# A nanobody interface on a bacterial MoaD/ThiS family protein

A phenylalanine projected from a helix of the target, a bacterial MoaD/ThiS family protein, with an aspartate roughly one turn away on either side. This mixed aromatic and acidic surface, with the loops and strand around it, formed the site for a nanobody (VHH) binder. All structures and outcomes here were computational predictions, and none was tested experimentally.

Target sequence: MAKEVLVKYFNIIRGITSKSEERIRLNDEAVLSDLLFHLIDIYGQSFEKYIFNDKRELNSYIHLARKGQLNTVSLKQKINNDDEYYLFVAISGG

Starting nanobody: QVQLVESGGGSVQPGESLRLSCQASGRTFFMYDMAWYRQAPGKQRELVARITIHGDTEYGDSAWGRFTISRDNTRNTVYLQMTSLNVEDTAVYYCNGHLRAYGVDRGAQDYWGRGTQVTVSS

Residues were numbered sequentially along each chain, not by an antibody scheme. Each step introduced mutations into the incumbent, the best design up to that point, and was compared with it.

## The CDR loops around target Phe37

Step 1 changed binder phenylalanine 30 to glutamine and tyrosine 102 to serine, and predicted binding was weaker. Phe30, in CDR1, had rested against target Phe37, Phe52 and Arg56, while Tyr102, in CDR3, had covered target Asp34, Phe37 and His38. The variant could not be placed reliably. Losing aromatic surface around the target's Phe37 was a plausible cause, though the mutations were not separated.

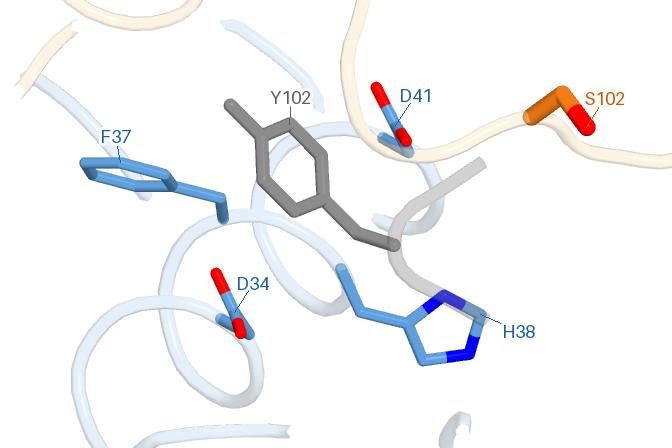
Tyrosine 102 to serine, overlaid on the earlier pose near target Asp34, Phe37 and His38, with the old side chain gray, the new one orange and target residues blue. Here and below, any dashes link polar atoms that lie close in one sampled model; the text counts only contacts that most of the models share.

Step 2, methionine 31 to leucine with glycine 103 to serine, was disfavored by the calculation. Binder Met31 had touched target Phe37 and Ile40, and the backbone of Gly103 had hydrogen-bonded to target His38. The variant's position was uncertain. Either leucine's branching or a new side chain at 103 could have spoiled the fit.

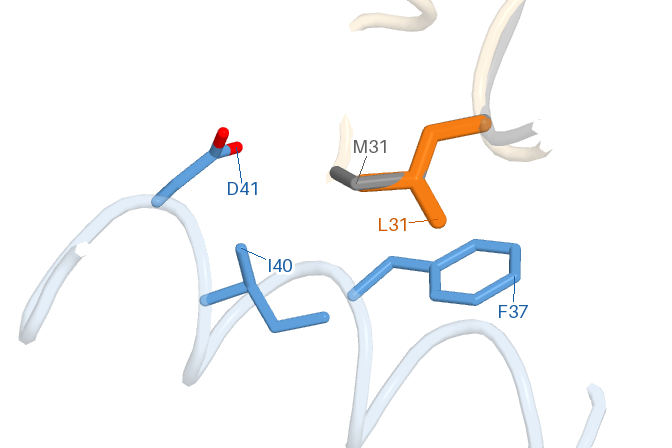
Methionine 31 to leucine, overlaid on the earlier pose beside target Phe37, Ile40 and Asp41.

In step 3, glycine 103 to tryptophan alone lowered computed binding. No dependable binding mode replaced the one in which the glycine had bonded to target His38. With the CDR3 backbone so close to the helix, there was probably little room for an indole ring.

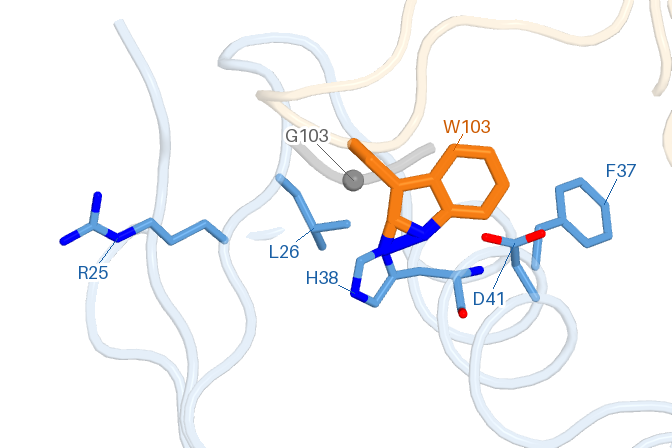
Glycine 103 to tryptophan, with target Arg25, Leu26, Phe37 and His38.

Step 4 combined arginine 27 to valine with alanine 101 to asparagine and was predicted to be damaging. Binder Arg27, in CDR1, had lain along target Glu48 and Lys49 and formed salt bridges with target Glu48 and Asp54. The backbone of Ala101, in CDR3, had bonded to target Asn27. Valine could not supply the charge pairing, which may explain why the modelled complex became unreliable.

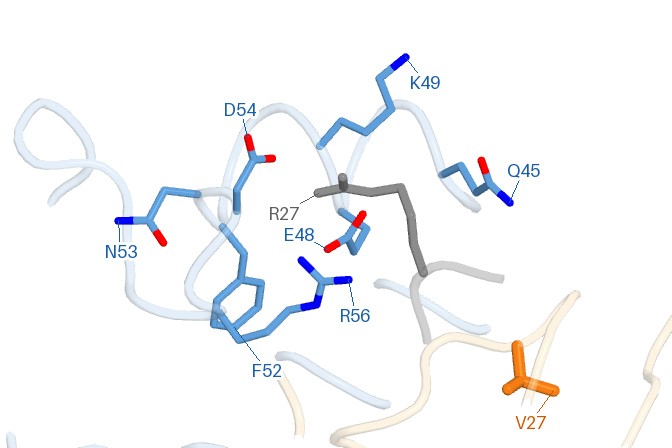
Arginine 27 to valine, overlaid on the earlier pose near target Glu48, Lys49 and Asp54.

With phenylalanine 30 to valine and histidine 54 to methionine in step 5, the nanobody was predicted to bind more weakly. Its placement was again doubtful. Binder His54, in CDR2, had made no consistent contact, so suspicion fell mainly on valine, which was probably too short to span target Phe37, Phe52 and Arg56. The starting design remained the incumbent.

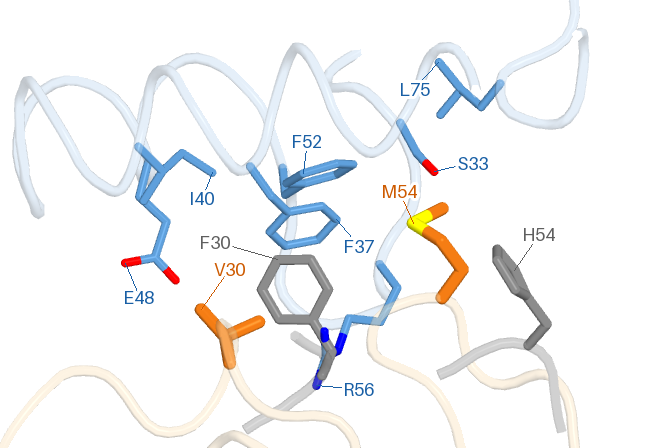
Phenylalanine 30 to valine and histidine 54 to methionine, with target Ser33, Phe37, Phe52, Arg56 and Leu75.

## The helix face and its aspartates

Step 6 changed methionine 31 to arginine, and predicted binding was stronger, making this the new incumbent. The arginine gave up methionine's contact with target Ile40 but stayed against Phe37 and added a salt bridge to Asp41. A long aliphatic stem with a charged tip appeared to suit an aromatic ring next to an acid.

The surroundings also shifted. Binder Arg106 lost its own bridge to target Asp41, and binder His54 reached target Ser33 and Leu75. Binder Arg27 lost its bridge to target Asp54 and its packing against Glu48, and drew near the like-charged Lys49.

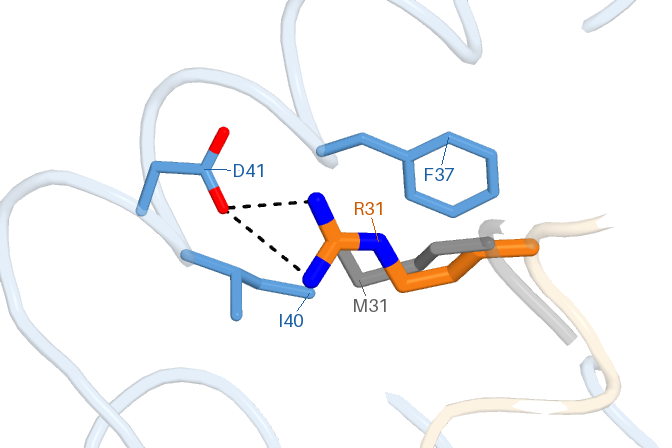
Methionine 31 to arginine, with target Phe37, Ile40 and Asp41.

Step 7, isoleucine 53 to proline with arginine 100 to histidine, sent computed binding sharply down. In the incumbent, CDR2's Ile53 had leaned on target Phe37, and CDR3's Arg100 had paired with target Asp34. The variant had no credible placement. Proline could have distorted its loop, and the shorter, mostly neutral histidine was a poor substitute in a salt bridge.

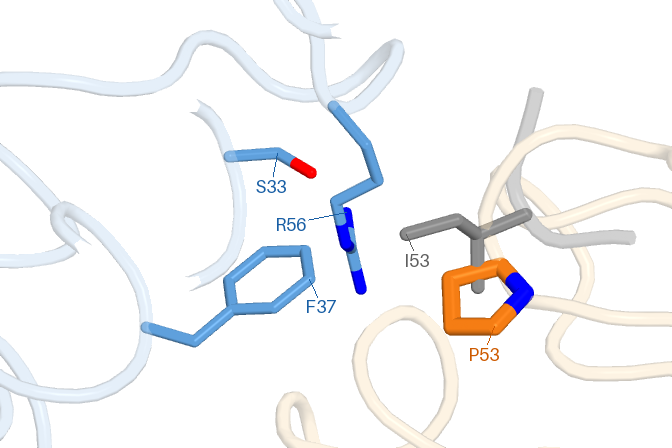
Isoleucine 53 to proline, with target Ser33, Phe37 and Arg56.

Arginine 31 to tyrosine and tyrosine 102 to isoleucine, in step 8, were strongly disfavored by the calculation. Binder Tyr102 had stretched across target Asp34, Phe37, His38 and Asp41, hydrogen-bonding to Asp41 and pairing backbones with Asn27. The mutations together removed both its hydroxyl and the charge at 31, so the uncertain pose may have reflected the loss of partners for target Asp41.

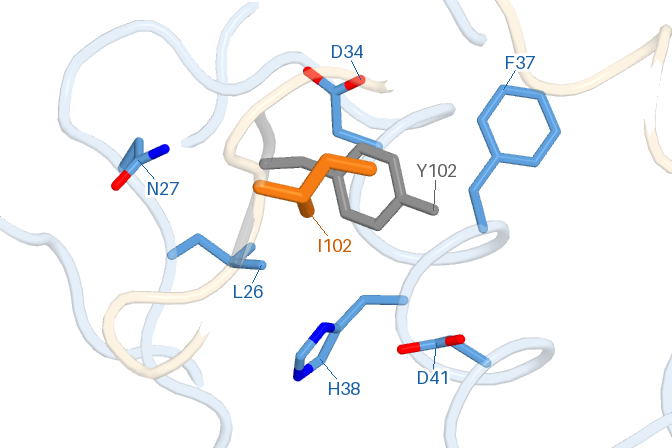
Tyrosine 102 to isoleucine, with target Asn27, Asp34, Phe37, His38 and Asp41.

## The Phe52 and Leu75 patches

Step 9 introduced phenylalanine 30 to tryptophan and glycine 55 to valine, which were predicted to be tolerated, with essentially no change. Tryptophan kept the contacts with target Phe37, Glu48, Phe52 and Arg56 and extended to Ile40. Binder position 55, in CDR2, stayed clear of the target. The larger ring evidently fitted, but the pair brought no net gain and was not retained.

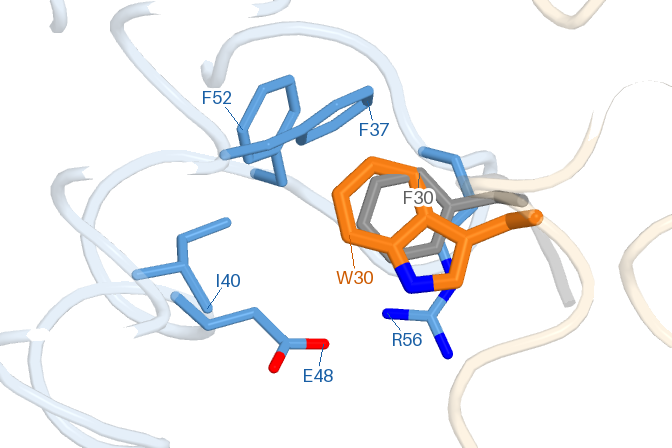
Phenylalanine 30 to tryptophan, with target Phe37, Ile40, Glu48, Phe52 and Arg56.

Step 10 paired phenylalanine 30 to tryptophan with histidine 54 to phenylalanine. The variant was predicted to bind more tightly and became the incumbent. Binder Trp30 again reached target Ile40. Binder Phe54 traded histidine's hydrogen bond to target Ser33 for a packing contact, while remaining against Leu75 and Lys76. A nonpolar ring plausibly suited the leucine and the lysine's aliphatic stem. Comparison with step 9 pointed toward Phe54 as the source of the gain, although it was never introduced alone.

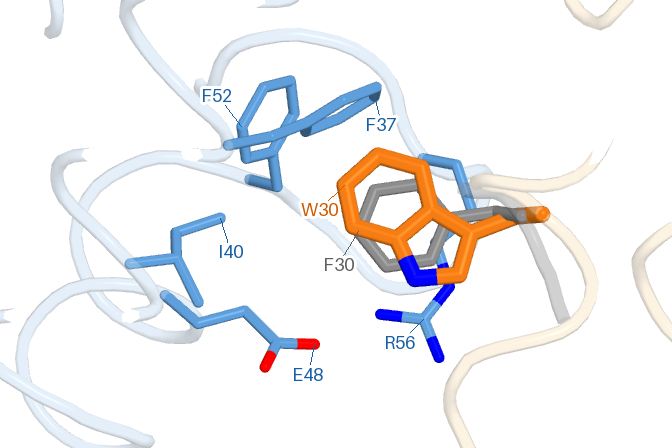
Phenylalanine 30 to tryptophan, shown among target Phe37, Ile40, Glu48, Phe52 and Arg56.

In step 11, phenylalanine 54 to aspartate with glycine 103 to threonine made predicted binding much weaker. The aspartate touched only target Lys76, leaving Ser33 and Leu75, and binder Asp56 lost its salt bridge to that lysine. Binder Arg100 also lost a hydrogen bond to the backbone of target Glu29.

Whereas Gly103 had by then only grazed target Arg25 and His38, threonine met His38 and made a backbone hydrogen bond to target Asn27. Binder Val104 and Trp30 gained hydrogen bonds too, to target Asn27 and Glu48 respectively. These additions apparently could not offset uncovering the leucine, crowding CDR3, or both.

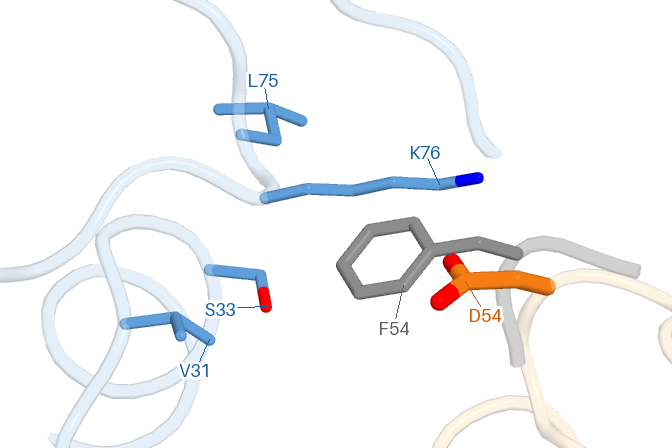
Phenylalanine 54 to aspartate, with target Val31, Ser33, Leu75 and Lys76.

## Target Asp41 and the surrounding loops

Step 12, threonine 28 to glutamate with alanine 101 to arginine, was predicted to be advantageous, and both mutations entered the incumbent. Binder Arg101 exchanged alanine's backbone bond to target Asn27 for a salt bridge to Asp41, joining Arg31 at that acid. CDR1 position 28 made no stable contact before or after, so the arginine was the likelier contributor, though it was not isolated.

Nearby, binder Phe54 gained target Val31, Arg100 settled against target Phe37, and Tyr102 moved from Phe37 to target Ala30. Binder Arg27 left target Gln45, and Arg100 gave up its bond to target Glu29.

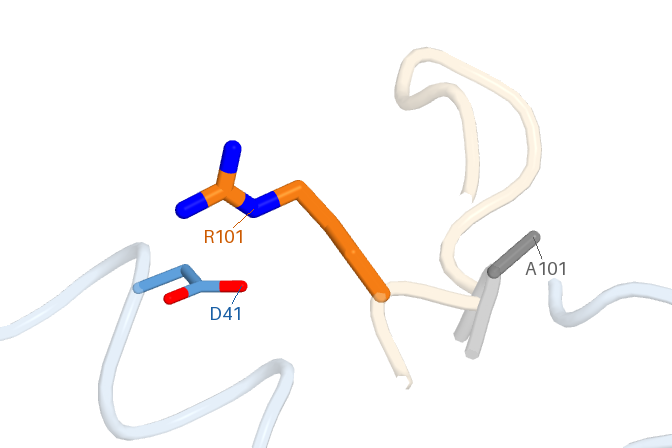
Alanine 101 to arginine beside target Asp41, with the old binder overlaid on the new pose.

Computed binding fell steeply in step 13, after arginine 31 to serine and phenylalanine 54 to isoleucine. No trustworthy complex emerged. Serine was presumably too short to reach target Phe37 and Asp41, and isoleucine lacked the flat ring that had covered target Val31, Ser33, Leu75 and Lys76. Either loss could have been responsible.

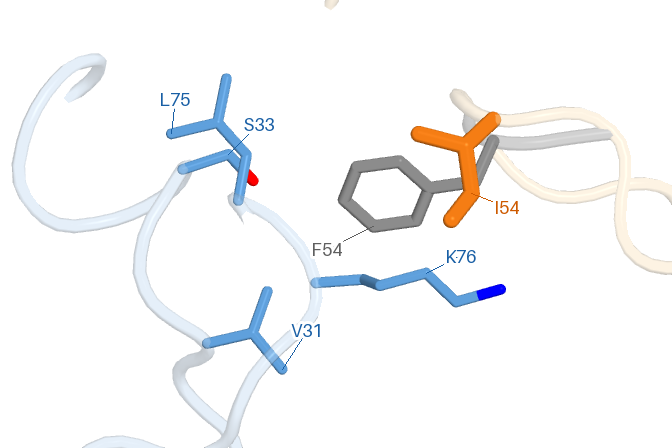
Phenylalanine 54 to isoleucine, overlaid on the earlier pose near target Val31, Ser33, Leu75 and Lys76.

Step 14 changed tyrosine 32 to tryptophan and alanine 108 to proline, and the calculation disfavored it. Neither position, in CDR1 and CDR3 respectively, engaged the target in either design, so direct contacts did not explain the result. However, the bridge from binder Arg101 to target Asp41 disappeared, suggesting an indirect effect on loop shape.

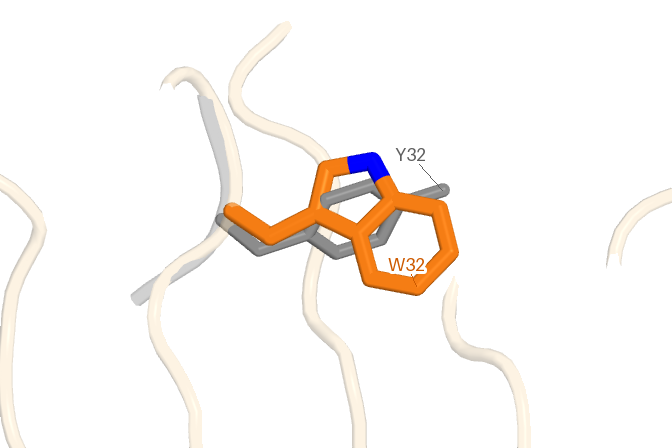
Tyrosine 32 to tryptophan, with no target residue near enough to be drawn.

Step 15, tryptophan 30 to phenylalanine with arginine 31 to methionine, was predicted to bind far more weakly. Restoring these starting residues shrank the ring that had met target Phe37, Ile40, Phe52 and Arg56 and removed a charge facing Asp41. The pose became unreliable, although the same residues had supported one at the start, which suggested that the later mutations depended on their context.

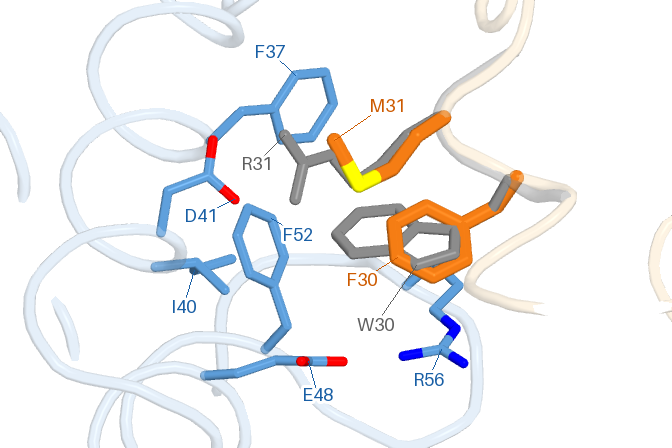
Tryptophan 30 to phenylalanine and arginine 31 to methionine, overlaid on the earlier pose near target Phe37, Ile40, Asp41 and Phe52.

Arginine 27 to glycine and arginine 31 to lysine, in step 16, were predicted to be highly damaging. The binding mode was left undefined. Glycine removed a like charge near target Arg56, but also the salt bridge to target Glu48. Lysine preserved the charge at 31 without arginine's reach or flat guanidinium group. Because the mutations came together, lysine's own adequacy remained unresolved.

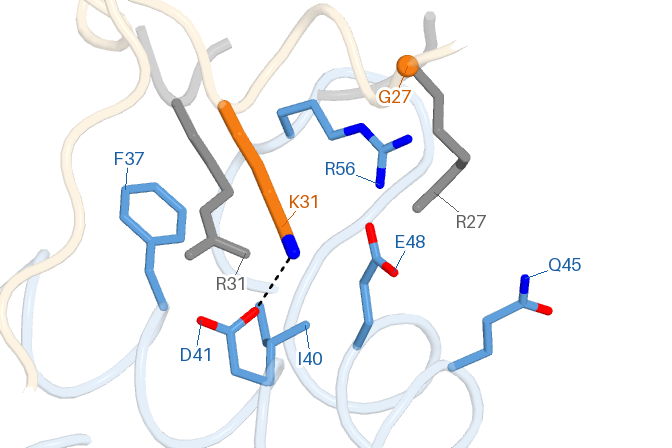
Arginine 27 to glycine and arginine 31 to lysine, with target Phe37, Asp41, Glu48 and Arg56.

## The helix and the adjoining strand

Step 17 tested isoleucine 53 to proline alone, and predicted binding was much weaker. As in step 7, the binder could not be positioned with confidence, but here the proline was sufficient. It probably removed the contact with target Phe37 and constrained the CDR2 backbone immediately before Phe54.

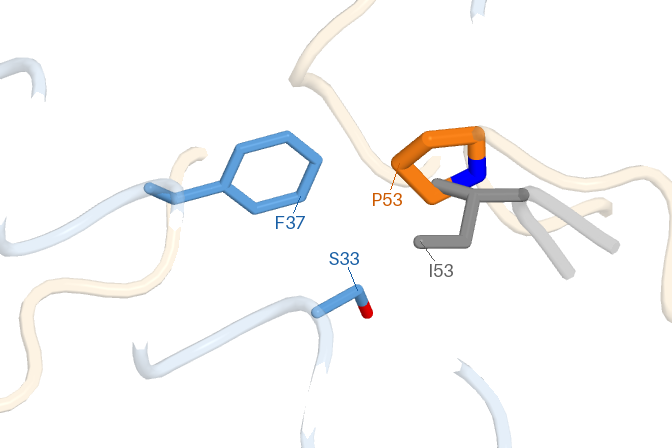
Isoleucine 53 to proline, with target Ser33 and Phe37.

In step 18, glycine 103 to isoleucine drove computed binding far down. Glycine had only brushed target Arg25, Leu26, Asn27 and His38, whereas isoleucine pressed against Leu26 and His38 and made a backbone bond to Asn27. Binder Arg27 regained target Gln45. However, binder Val104 lost its backbone pairing with target Arg25, and Phe54 lost target Val31. The side chain seemed to displace the loop, consistent with the poor predictions for every variant that replaced this glycine.

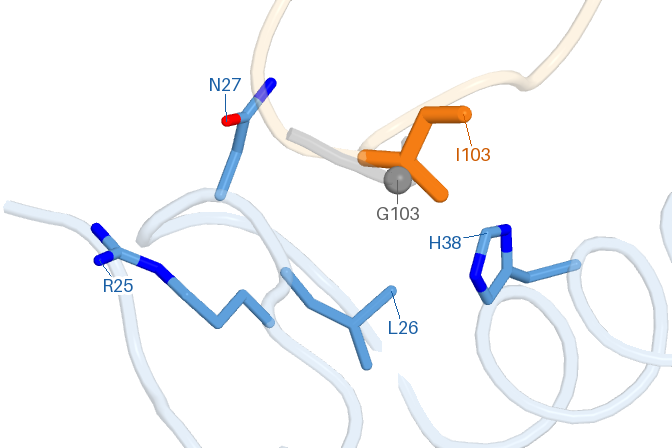
Glycine 103 to isoleucine, with target Arg25, Leu26, Asn27 and His38.

Step 19, arginine 31 to asparagine, was heavily disfavored by the calculation. The variant had no well-defined position on the target. Short and neutral, asparagine could probably neither lie along target Phe37 nor replace the salt bridge to Asp41, and binder Arg101 evidently did not compensate.

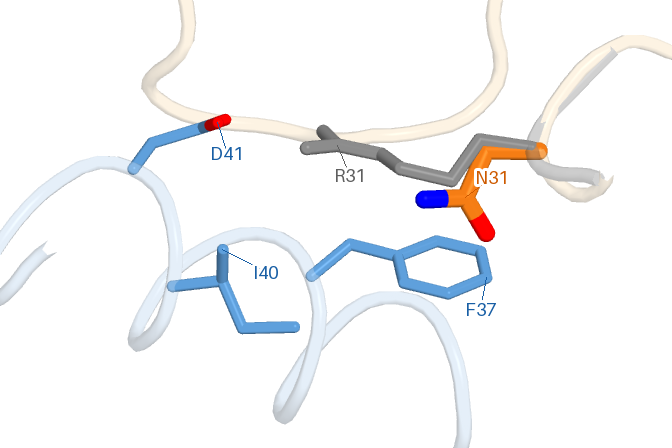
Arginine 31 to asparagine, overlaid on the earlier pose beside target Phe37, Ile40 and Asp41.

## The complete interface

The design from step 12 was the best overall, with a confidently modelled interface and much stronger predicted binding than the start. It carried Glu28, Trp30, Arg31, Phe54 and Arg101.

Final nanobody: QVQLVESGGGSVQPGESLRLSCQASGREFWRYDMAWYRQAPGKQRELVARITIFGDTEYGDSAWGRFTISRDNTRNTVYLQMTSLNVEDTAVYYCNGHLRRYGVDRGAQDYWGRGTQVTVSS

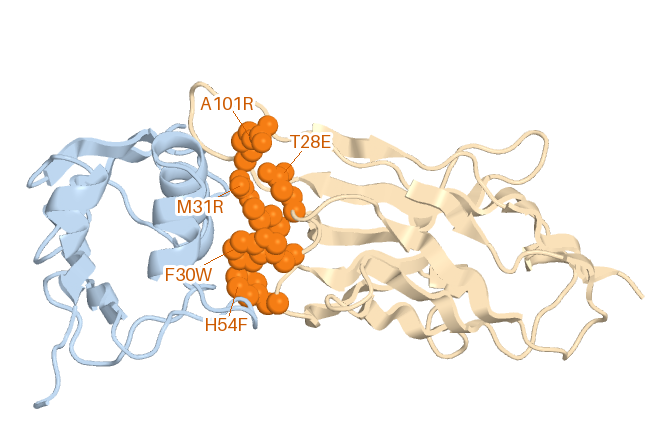
The final complex, with the target pale blue, the binder pale orange and side chains that differ from the start as orange spheres.

The predictions favored a binder that surrounded target Phe37 with nonpolar surface and met the neighboring acids with arginines. Binder position 30 suited a large aromatic, tryptophan or phenylalanine, reaching toward target Phe52, while Ile53 also covered Phe37. Arginine at 31 had the clearest support, touching target Phe37 and pairing with Asp41. Binder Arg101 shared that aspartate, Arg100 paired with target Asp34, and Arg27 with target Glu48.

At the edges, the calculations preferred phenylalanine at binder position 54, over target Val31 and Leu75, with binder Asp56 bridging to target Lys76. CDR3 fitted best with Tyr102 and Gly103 retained, and with the backbones of Tyr102 and Val104 bonded to target Asn27 and Arg25.

The mutations most clearly to avoid, by prediction, were proline at 53, bulky side chains at 103 and a short neutral residue at 31. Smaller or polar replacements at 27, 30, 54 and 102 also fared poorly, but only in combination with other mutations. Added contacts did not reliably improve predicted binding when established ones were lost, and even mutations away from the target could cost a salt bridge.